User: The target is a STAS/SEC14 domain-containing protein from Sphingomonadales.

Target sequence: MSAEFSIEADPSRDLIRIRMSGFFTQADLLEFLAARRDAHAELHCGPNQHLTLNDLREMKIQSQEMVDAFRAILADPLYRSRRLAFVVGPTLARTQLMRALDARNARCFEDRWTAEAWLHLESAEAA

Starting nanobody, numbered sequentially: EVQLVESGGGLVQAGGSLRLSCAASGRIPSDYFMGWFRQAPGKERTFVARIFWLIGFTYYADSVKGRFTISRDNAKNTVYLQMNSLKPEDTAIYYCAAGWNLANPGENDYWGQGTQVTVSS

Here is the predicted structure of the unmutated complex.
């Protein structure tokens, strides 16, 4: 019903972990963005060098206004991550996400474990 | 560091219109609000309107809803306040502001020097 979210920074891995659920209003989105700013302040890497995991399995279908707002947020170069992984359920919210995705360095996954592995794969496979 | 410069103030008769502009120097963080406050003689500075820079969500004081419109041009780093159906009680110095939480302004916010708006009856 109402939106809920959590944002945790893991500075040792240059990673922001996000979980979002429910139906976001404008007020919910602004609270989310403030929390995101606070979480990013804990990171030690340079701009845009962080990784982001966003667990959306509990997200509901959002209004078109909110889909457009999320698209603007994802396109914002200030917070753009080096890699972005989404964990999505088989729900219609996945369709809205695909419309908002920046194809560069972003992927969707069905489980968190695989998503986190992919986020770090480039580092592990660097020759 | 952001510097804000207001323009467009002046003398106007009741029922008239003015458009204020606020040009920002330097980059406005995308998660900031820009907005307008006003201060009548002998009164505290009060909120008029604000706009969320990245997305364009707008908020207005009840006293100006339907008469004033805030807008932005991200390419020009400028916010505007279109003031219609002006009343003598709108007379004030209008200040442009930028900050991440203009609902509760604080010491980390940026402020312009203000532009006078005078509405004669």
């Amino acid at each position: 019903m109402s939106a809920e979210f959590s944002i945790e920074a893991d500075p040792s891995r240059d990673l922001i972990r996000i979980r979002m659920s429910g139906f976001f209003t404008q007020a919910d989105l602004l609270e989310f963005l403030a929390a995101r700013r606070d979480a990013h302040a804990e990171l030690h890497c340079g701009p845009n060098q962080h990784l982001t995991l966003n667990d959306l399995r509990e997200m509901k279908i959002q209004s078109q206004e909110m889909v457009d707002a999320f698209r603007a947020i994802l396109a914002d170069p200030l917070y753009r991550s080096r890699r972005l992984a989404f964990v999505v359920g088989p729900t219609l919210a996945r369709t809205q996400l695909m419309r908002a995705l920046d194809a560069r360095n972003a992927r969707c996954f069905e489980d968190r474990w695989t998503a986190e592995a992919w986020l770090h794969l480039e580092s592990a496979e660097a020759a | 560091e952001v510097q804000l410069v207001e323009s467009g103030g002046g003398l106007v008769q009741a029922g008239g219109s003015l458009r204020l502009s606020c040009a920002a120097s330097g980059r406005i963080p995308s998660d900031y609000f820009m907005g307008w406050f006003r201060q009548a003689p002998g009164k505290e500075r009060t909120f008029v309107a604000r706009i969320f820079w990245l997305i364009g969500f707008t908020y207005y004081a009840d006293s100006v809803k339907g008469r004033f419109t805030i807008s932005r041009d991200n390419a020009k780093n400028t916010v505007y306040l279109q003031m219609n159906s002006l009343k003598p009680e709108d007379t004030a110095i209008y200040y442009c502001a930028a900050g991440w939480n203009l609902a509760n302004p604080g010491e980390n916010d940026y402020w312009g020097q203000g532009t006078q708006v005078t509405v004669s009856s």

All structures and binding effects here are computed predictions, with no experimental measurements behind them.

Does D31L, in the binder's CDR1, do anything to binding?

Advisor: Yes, it is predicted to weaken it. Leucine replaces a negative charge with a hydrophobic side chain, but neither design settles into a reliable pose, so contacts cannot explain the loss. The starting design stays.

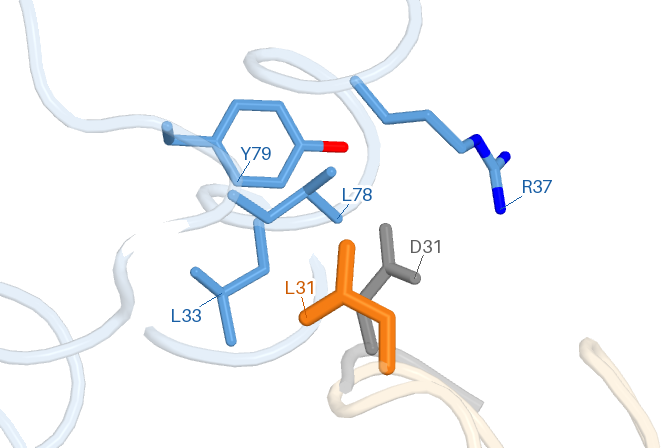
D31L near target L33, R37, L78 and Y79, with the old side chain gray, the new one orange and target residues blue. Here and below, any dashes link polar atoms that lie close in one sampled model; a bond that most other predictions lack is treated as absent in the text.

User: Assume D31W is introduced instead. Is binding predicted to drop?

Advisor: Yes, it is predicted to drop relative to the start. Tryptophan also removes the charge and adds more bulk, and the binder's placement remains uncertain.

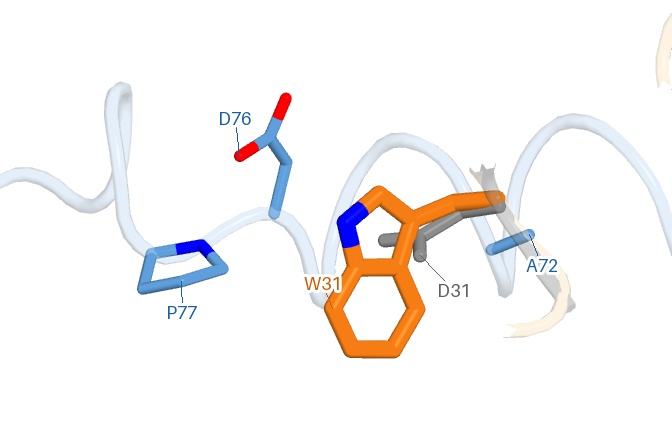
D31W near target A72, D76 and P77, with the old binder laid onto the new pose.

User: Would S30G with F33E, both in CDR1, be a gain or a loss?

Advisor: A predicted loss. The binder gives up a hydroxyl at 30 and trades an aromatic ring for an acid at 33. There is no trustworthy pose to interpret, and neither substitution is tested alone.

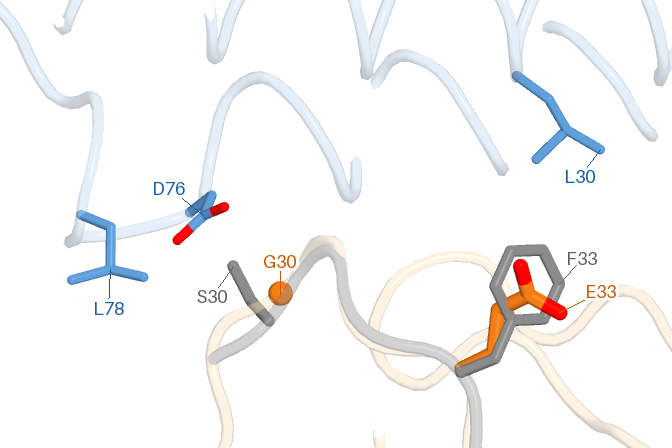
S30G and F33E with target L30, D76 and L78.

User: What does F33H in CDR1, together with L54M in CDR2, do to affinity?

Advisor: It reduces predicted affinity. Histidine is more polar than phenylalanine and methionine more flexible than leucine, but the pose is still unresolved and their effects cannot be separated. The start remains the best design so far.

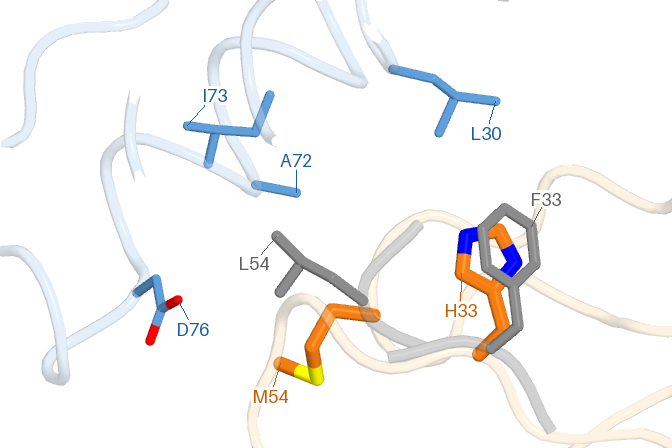
F33H and L54M with target L30, A72, I73 and D76.

User: Rate W100Y, in CDR3, as positive, negative or null for affinity.

Advisor: Positive, by prediction. A credible pose now appears, with binder Y100 resting against R37 in a target helix. Aromatic rings can lie along arginine side chains, and the smaller tyrosine may fit here better than tryptophan. In this pose, binder D31 also forms a salt bridge with R37. W100Y is carried forward.

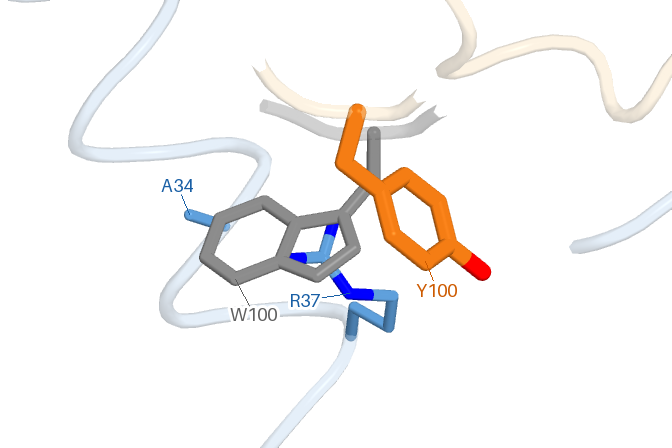
W100Y with target A34 and R37.

User: Starting from that design, does D31W plus Y100E do anything to binding?

Advisor: Yes, it is predicted to weaken it greatly. The pair removes both the salt bridge and the ring against target R37, and the pose becomes unreliable. The new glutamate could in principle pair with arginine, but there is no sign that it compensates. The loss cannot be assigned to either substitution alone.

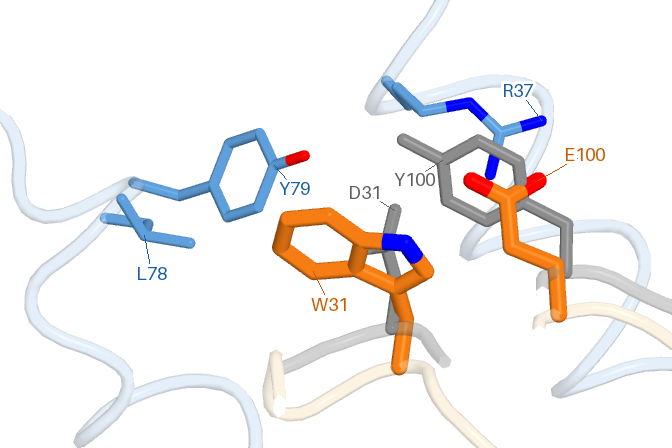
D31W and Y100E with target R37, L78 and Y79.

User: Assume F57I is introduced in CDR2. Is binding predicted to drop?

Advisor: Yes, it is predicted to drop sharply. Binder F57 lies across Q26, L29, L30 and A69, a largely nonpolar patch on the target's helices. With isoleucine, no dependable pose remains. Hydrophobicity alone seems insufficient, perhaps because a short, branched side chain cannot cover what a flat ring does.

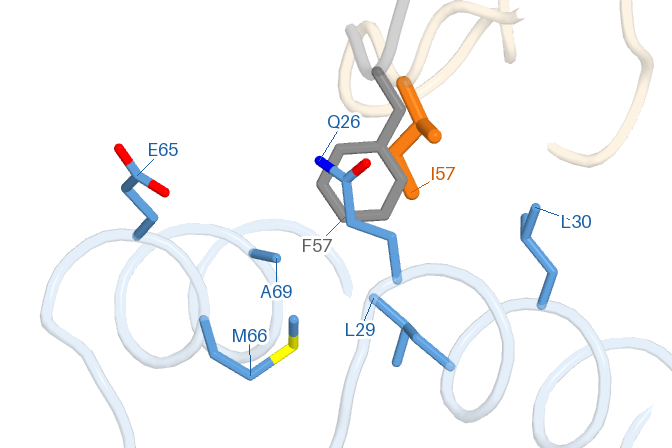
F57I with target Q26, L29, L30, E65, M66 and A69.

User: Would P29L in CDR1 with I55V in CDR2 be a gain or a loss?

Advisor: A predicted gain. Binder position 29 makes no consistent target contact as proline or leucine. I55 touches target A69 and I73, whereas the smaller V55 keeps only A69 in this model, and binder F57 newly reaches target E65. The trimmed side chain may let CDR2 settle differently, or losing proline may relax CDR1. Neither is isolated, and both are carried forward.

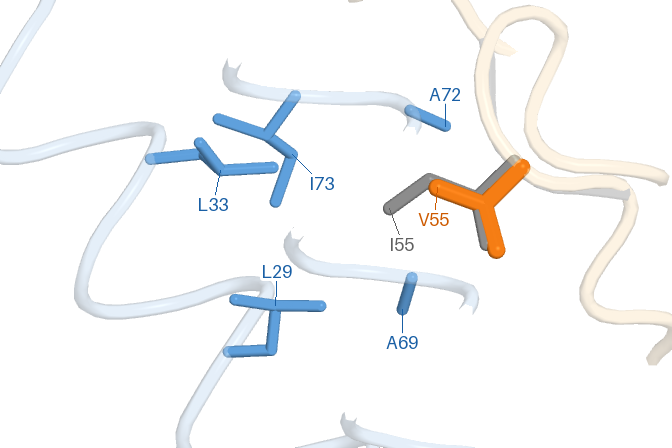
I55V with target L29, L33, A69, A72 and I73.

User: What does F52H, in CDR2, do to affinity?

Advisor: It raises predicted affinity. Binder F52 contacts target L30 and L33, while H52 keeps only L30. Meanwhile, binder D31 gains a salt bridge with target R36 and contact with Y79, though it also comes near the like-charged D76. The smaller ring may permit a favorable shift of the binder. F52H joins the best design so far.

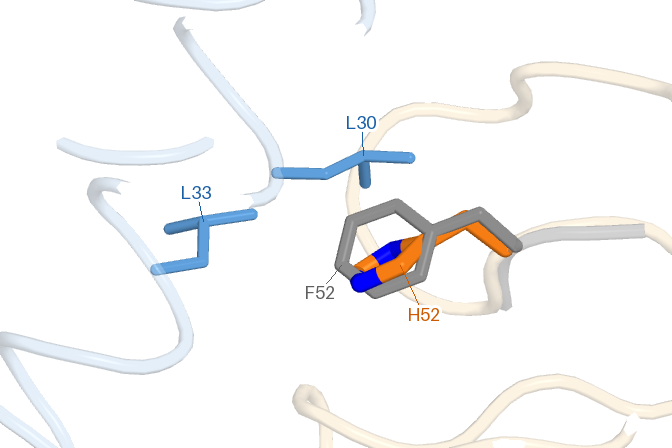
F52H with target L30 and L33.

User: Rate W53R, also in CDR2, as positive, negative or null.

Advisor: Positive, according to the predictions. Neither side chain holds a stable contact with the target. Binder D31 loses its contacts with target R36 and Y79, along with its closeness to D76. Relief of that repulsion might help, as might replacing a bulky hydrophobic group with a charged one, but the contacts do not settle the cause. W53R is kept.

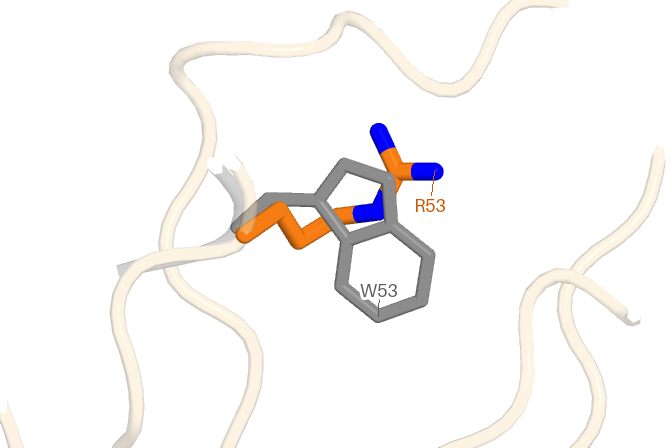
W53R, with no target residue close enough to be drawn.

User: On this background, does D31W alone do anything to binding?

Advisor: Yes, it is predicted to weaken it severely. The salt bridge from binder D31 to target R37 gives way to tryptophan lying against R37 and the loop residues L78 and Y79. Binder V55 also picks up target L29. The added contact apparently cannot replace the charge pair, which fits the earlier losses with leucine and tryptophan here. D31 stays.

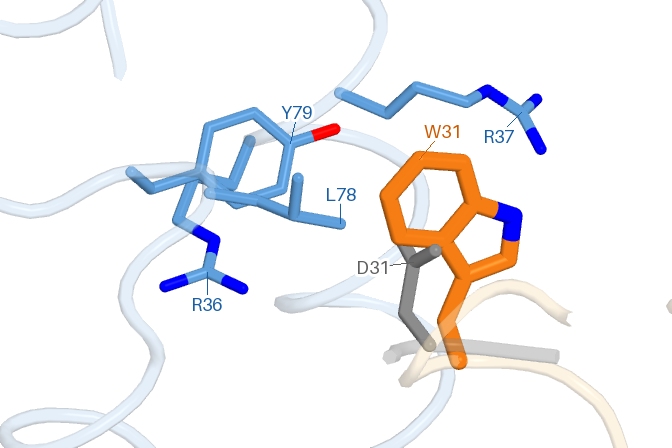
D31W with target R36, R37, L78 and Y79.

User: Assume S30K and F57H are introduced together. Is binding predicted to drop?

Advisor: Yes, a large drop is predicted. In the best design so far, binder S30 hydrogen-bonds to target D76, and F57 spans target Q26, L29, L30, E65, M66 and A69. After the substitutions, the binder cannot be placed reliably. Lysine may be too long to stand in for serine, and histidine too small and polar for the patch, but their effects are confounded.

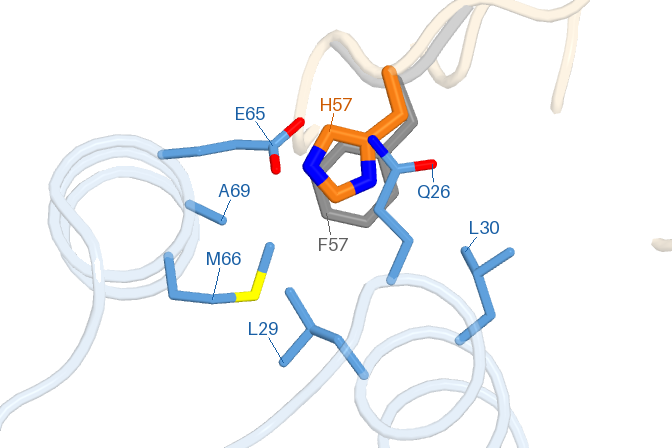
F57H with target Q26, L29, L30, E65, M66 and A69, the variant laid onto the earlier design's pose.

User: Would F57Y be a gain or a loss?

Advisor: A predicted loss. Tyrosine keeps target Q26, L29 and L30 but loses E65, M66 and A69, and binder Y59 loses its hydrogen bond to Q26. The added hydroxyl may push the ring out of position. Together with F57I, this suggests that the patch suits phenylalanine's particular shape and nonpolar character.

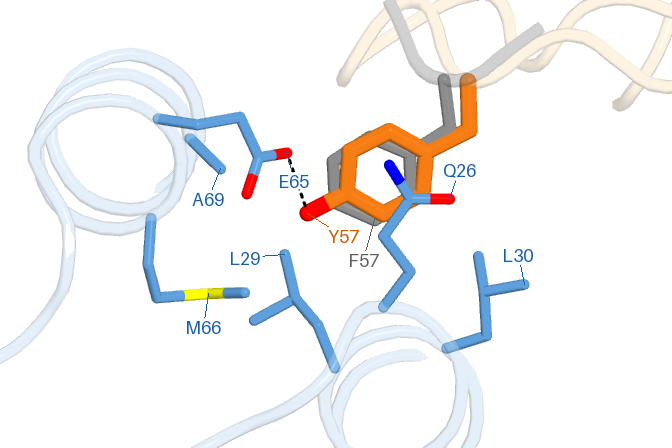
F57Y with target Q26, L29, L30, E65, M66 and A69.

User: What does Y100D do to affinity?

Advisor: It reduces predicted affinity. Aspartate forms a salt bridge with target R37 in place of the ring contact, while binder L54 loses touch with target A72. Since binder D31 already pairs with R37 in the best design so far, another acid may offer less than tyrosine's surface does. Y100 stays.

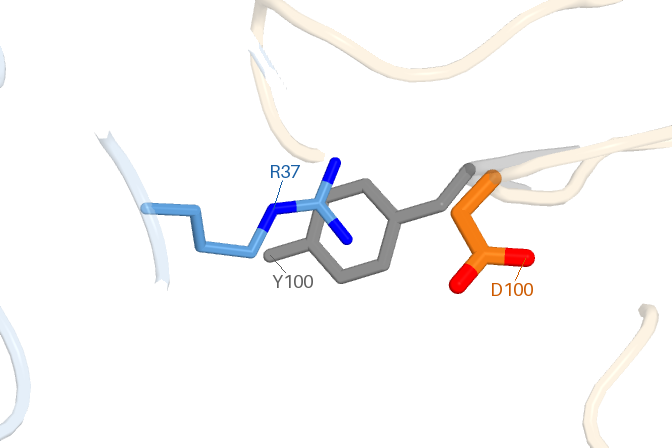
Y100D with target R37.

User: Rate L54I as positive, negative or null.

Advisor: Negative, by prediction. Binder L54 sits against target A72, I73 and D76, where a helix gives way to a loop. Isoleucine keeps A72 and D76 but misses I73. It branches closer to the backbone, which may spoil the fit despite its equal size. L54 stays.

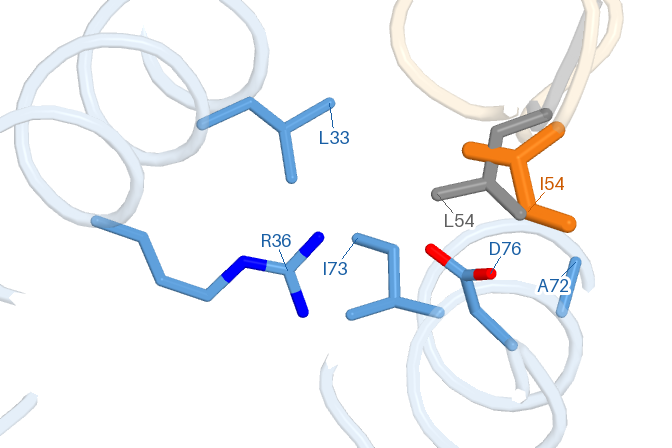
L54I with target L33, R36, A72, I73 and D76.

User: Which design is best overall?

Advisor: The one carrying P29L, F52H, W53R, I55V and W100Y. It is predicted to bind far better than the start, and its interface is modelled with confidence.

Final sequence: EVQLVESGGGLVQAGGSLRLSCAASGRILSDYFMGWFRQAPGKERTFVARIHRLVGFTYYADSVKGRFTISRDNAKNTVYLQMNSLKPEDTAIYYCAAGYNLANPGENDYWGQGTQVTVSS

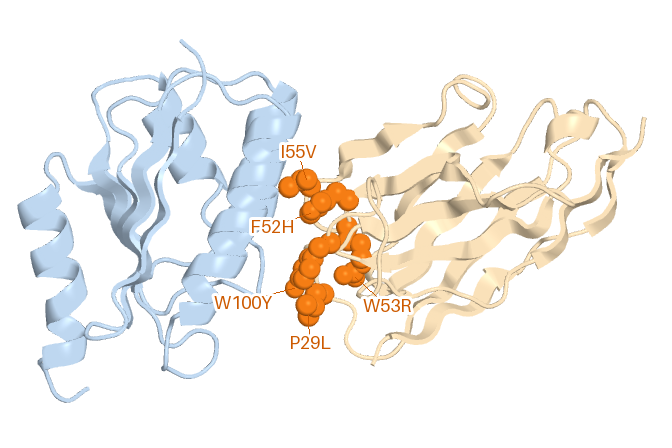
The whole final complex, with the target pale blue, the binder pale orange and side chains that differ from the start as orange spheres.

User: What does this target want from a binder?

Advisor: The predictions favor closely fitted nonpolar side chains on its helices, supported by polar contacts. In CDR2, that means phenylalanine at 57 across the patch around target L29, L30, M66 and A69, and leucine at 54 against A72, I73 and D76. Binder V55 touches target A69 and, in the final model, I73. Binder F33 and H52 meet target L30, with histidine preferred over phenylalanine at 52.

Target R37 is best served by an aspartate at binder 31 together with a tyrosine at 100. Binder S30 and Y59 supply hydrogen bonds to target D76 and Q26, respectively, though neither is tested alone. Arginine is favored over tryptophan at 53, without direct contact.

The predictions argue against leucine or tryptophan at 31, aspartate or tryptophan at 100, isoleucine at 54, and isoleucine or tyrosine at 57. Extra contact or a new salt bridge does not ensure better predicted binding when it displaces a side chain that already fits.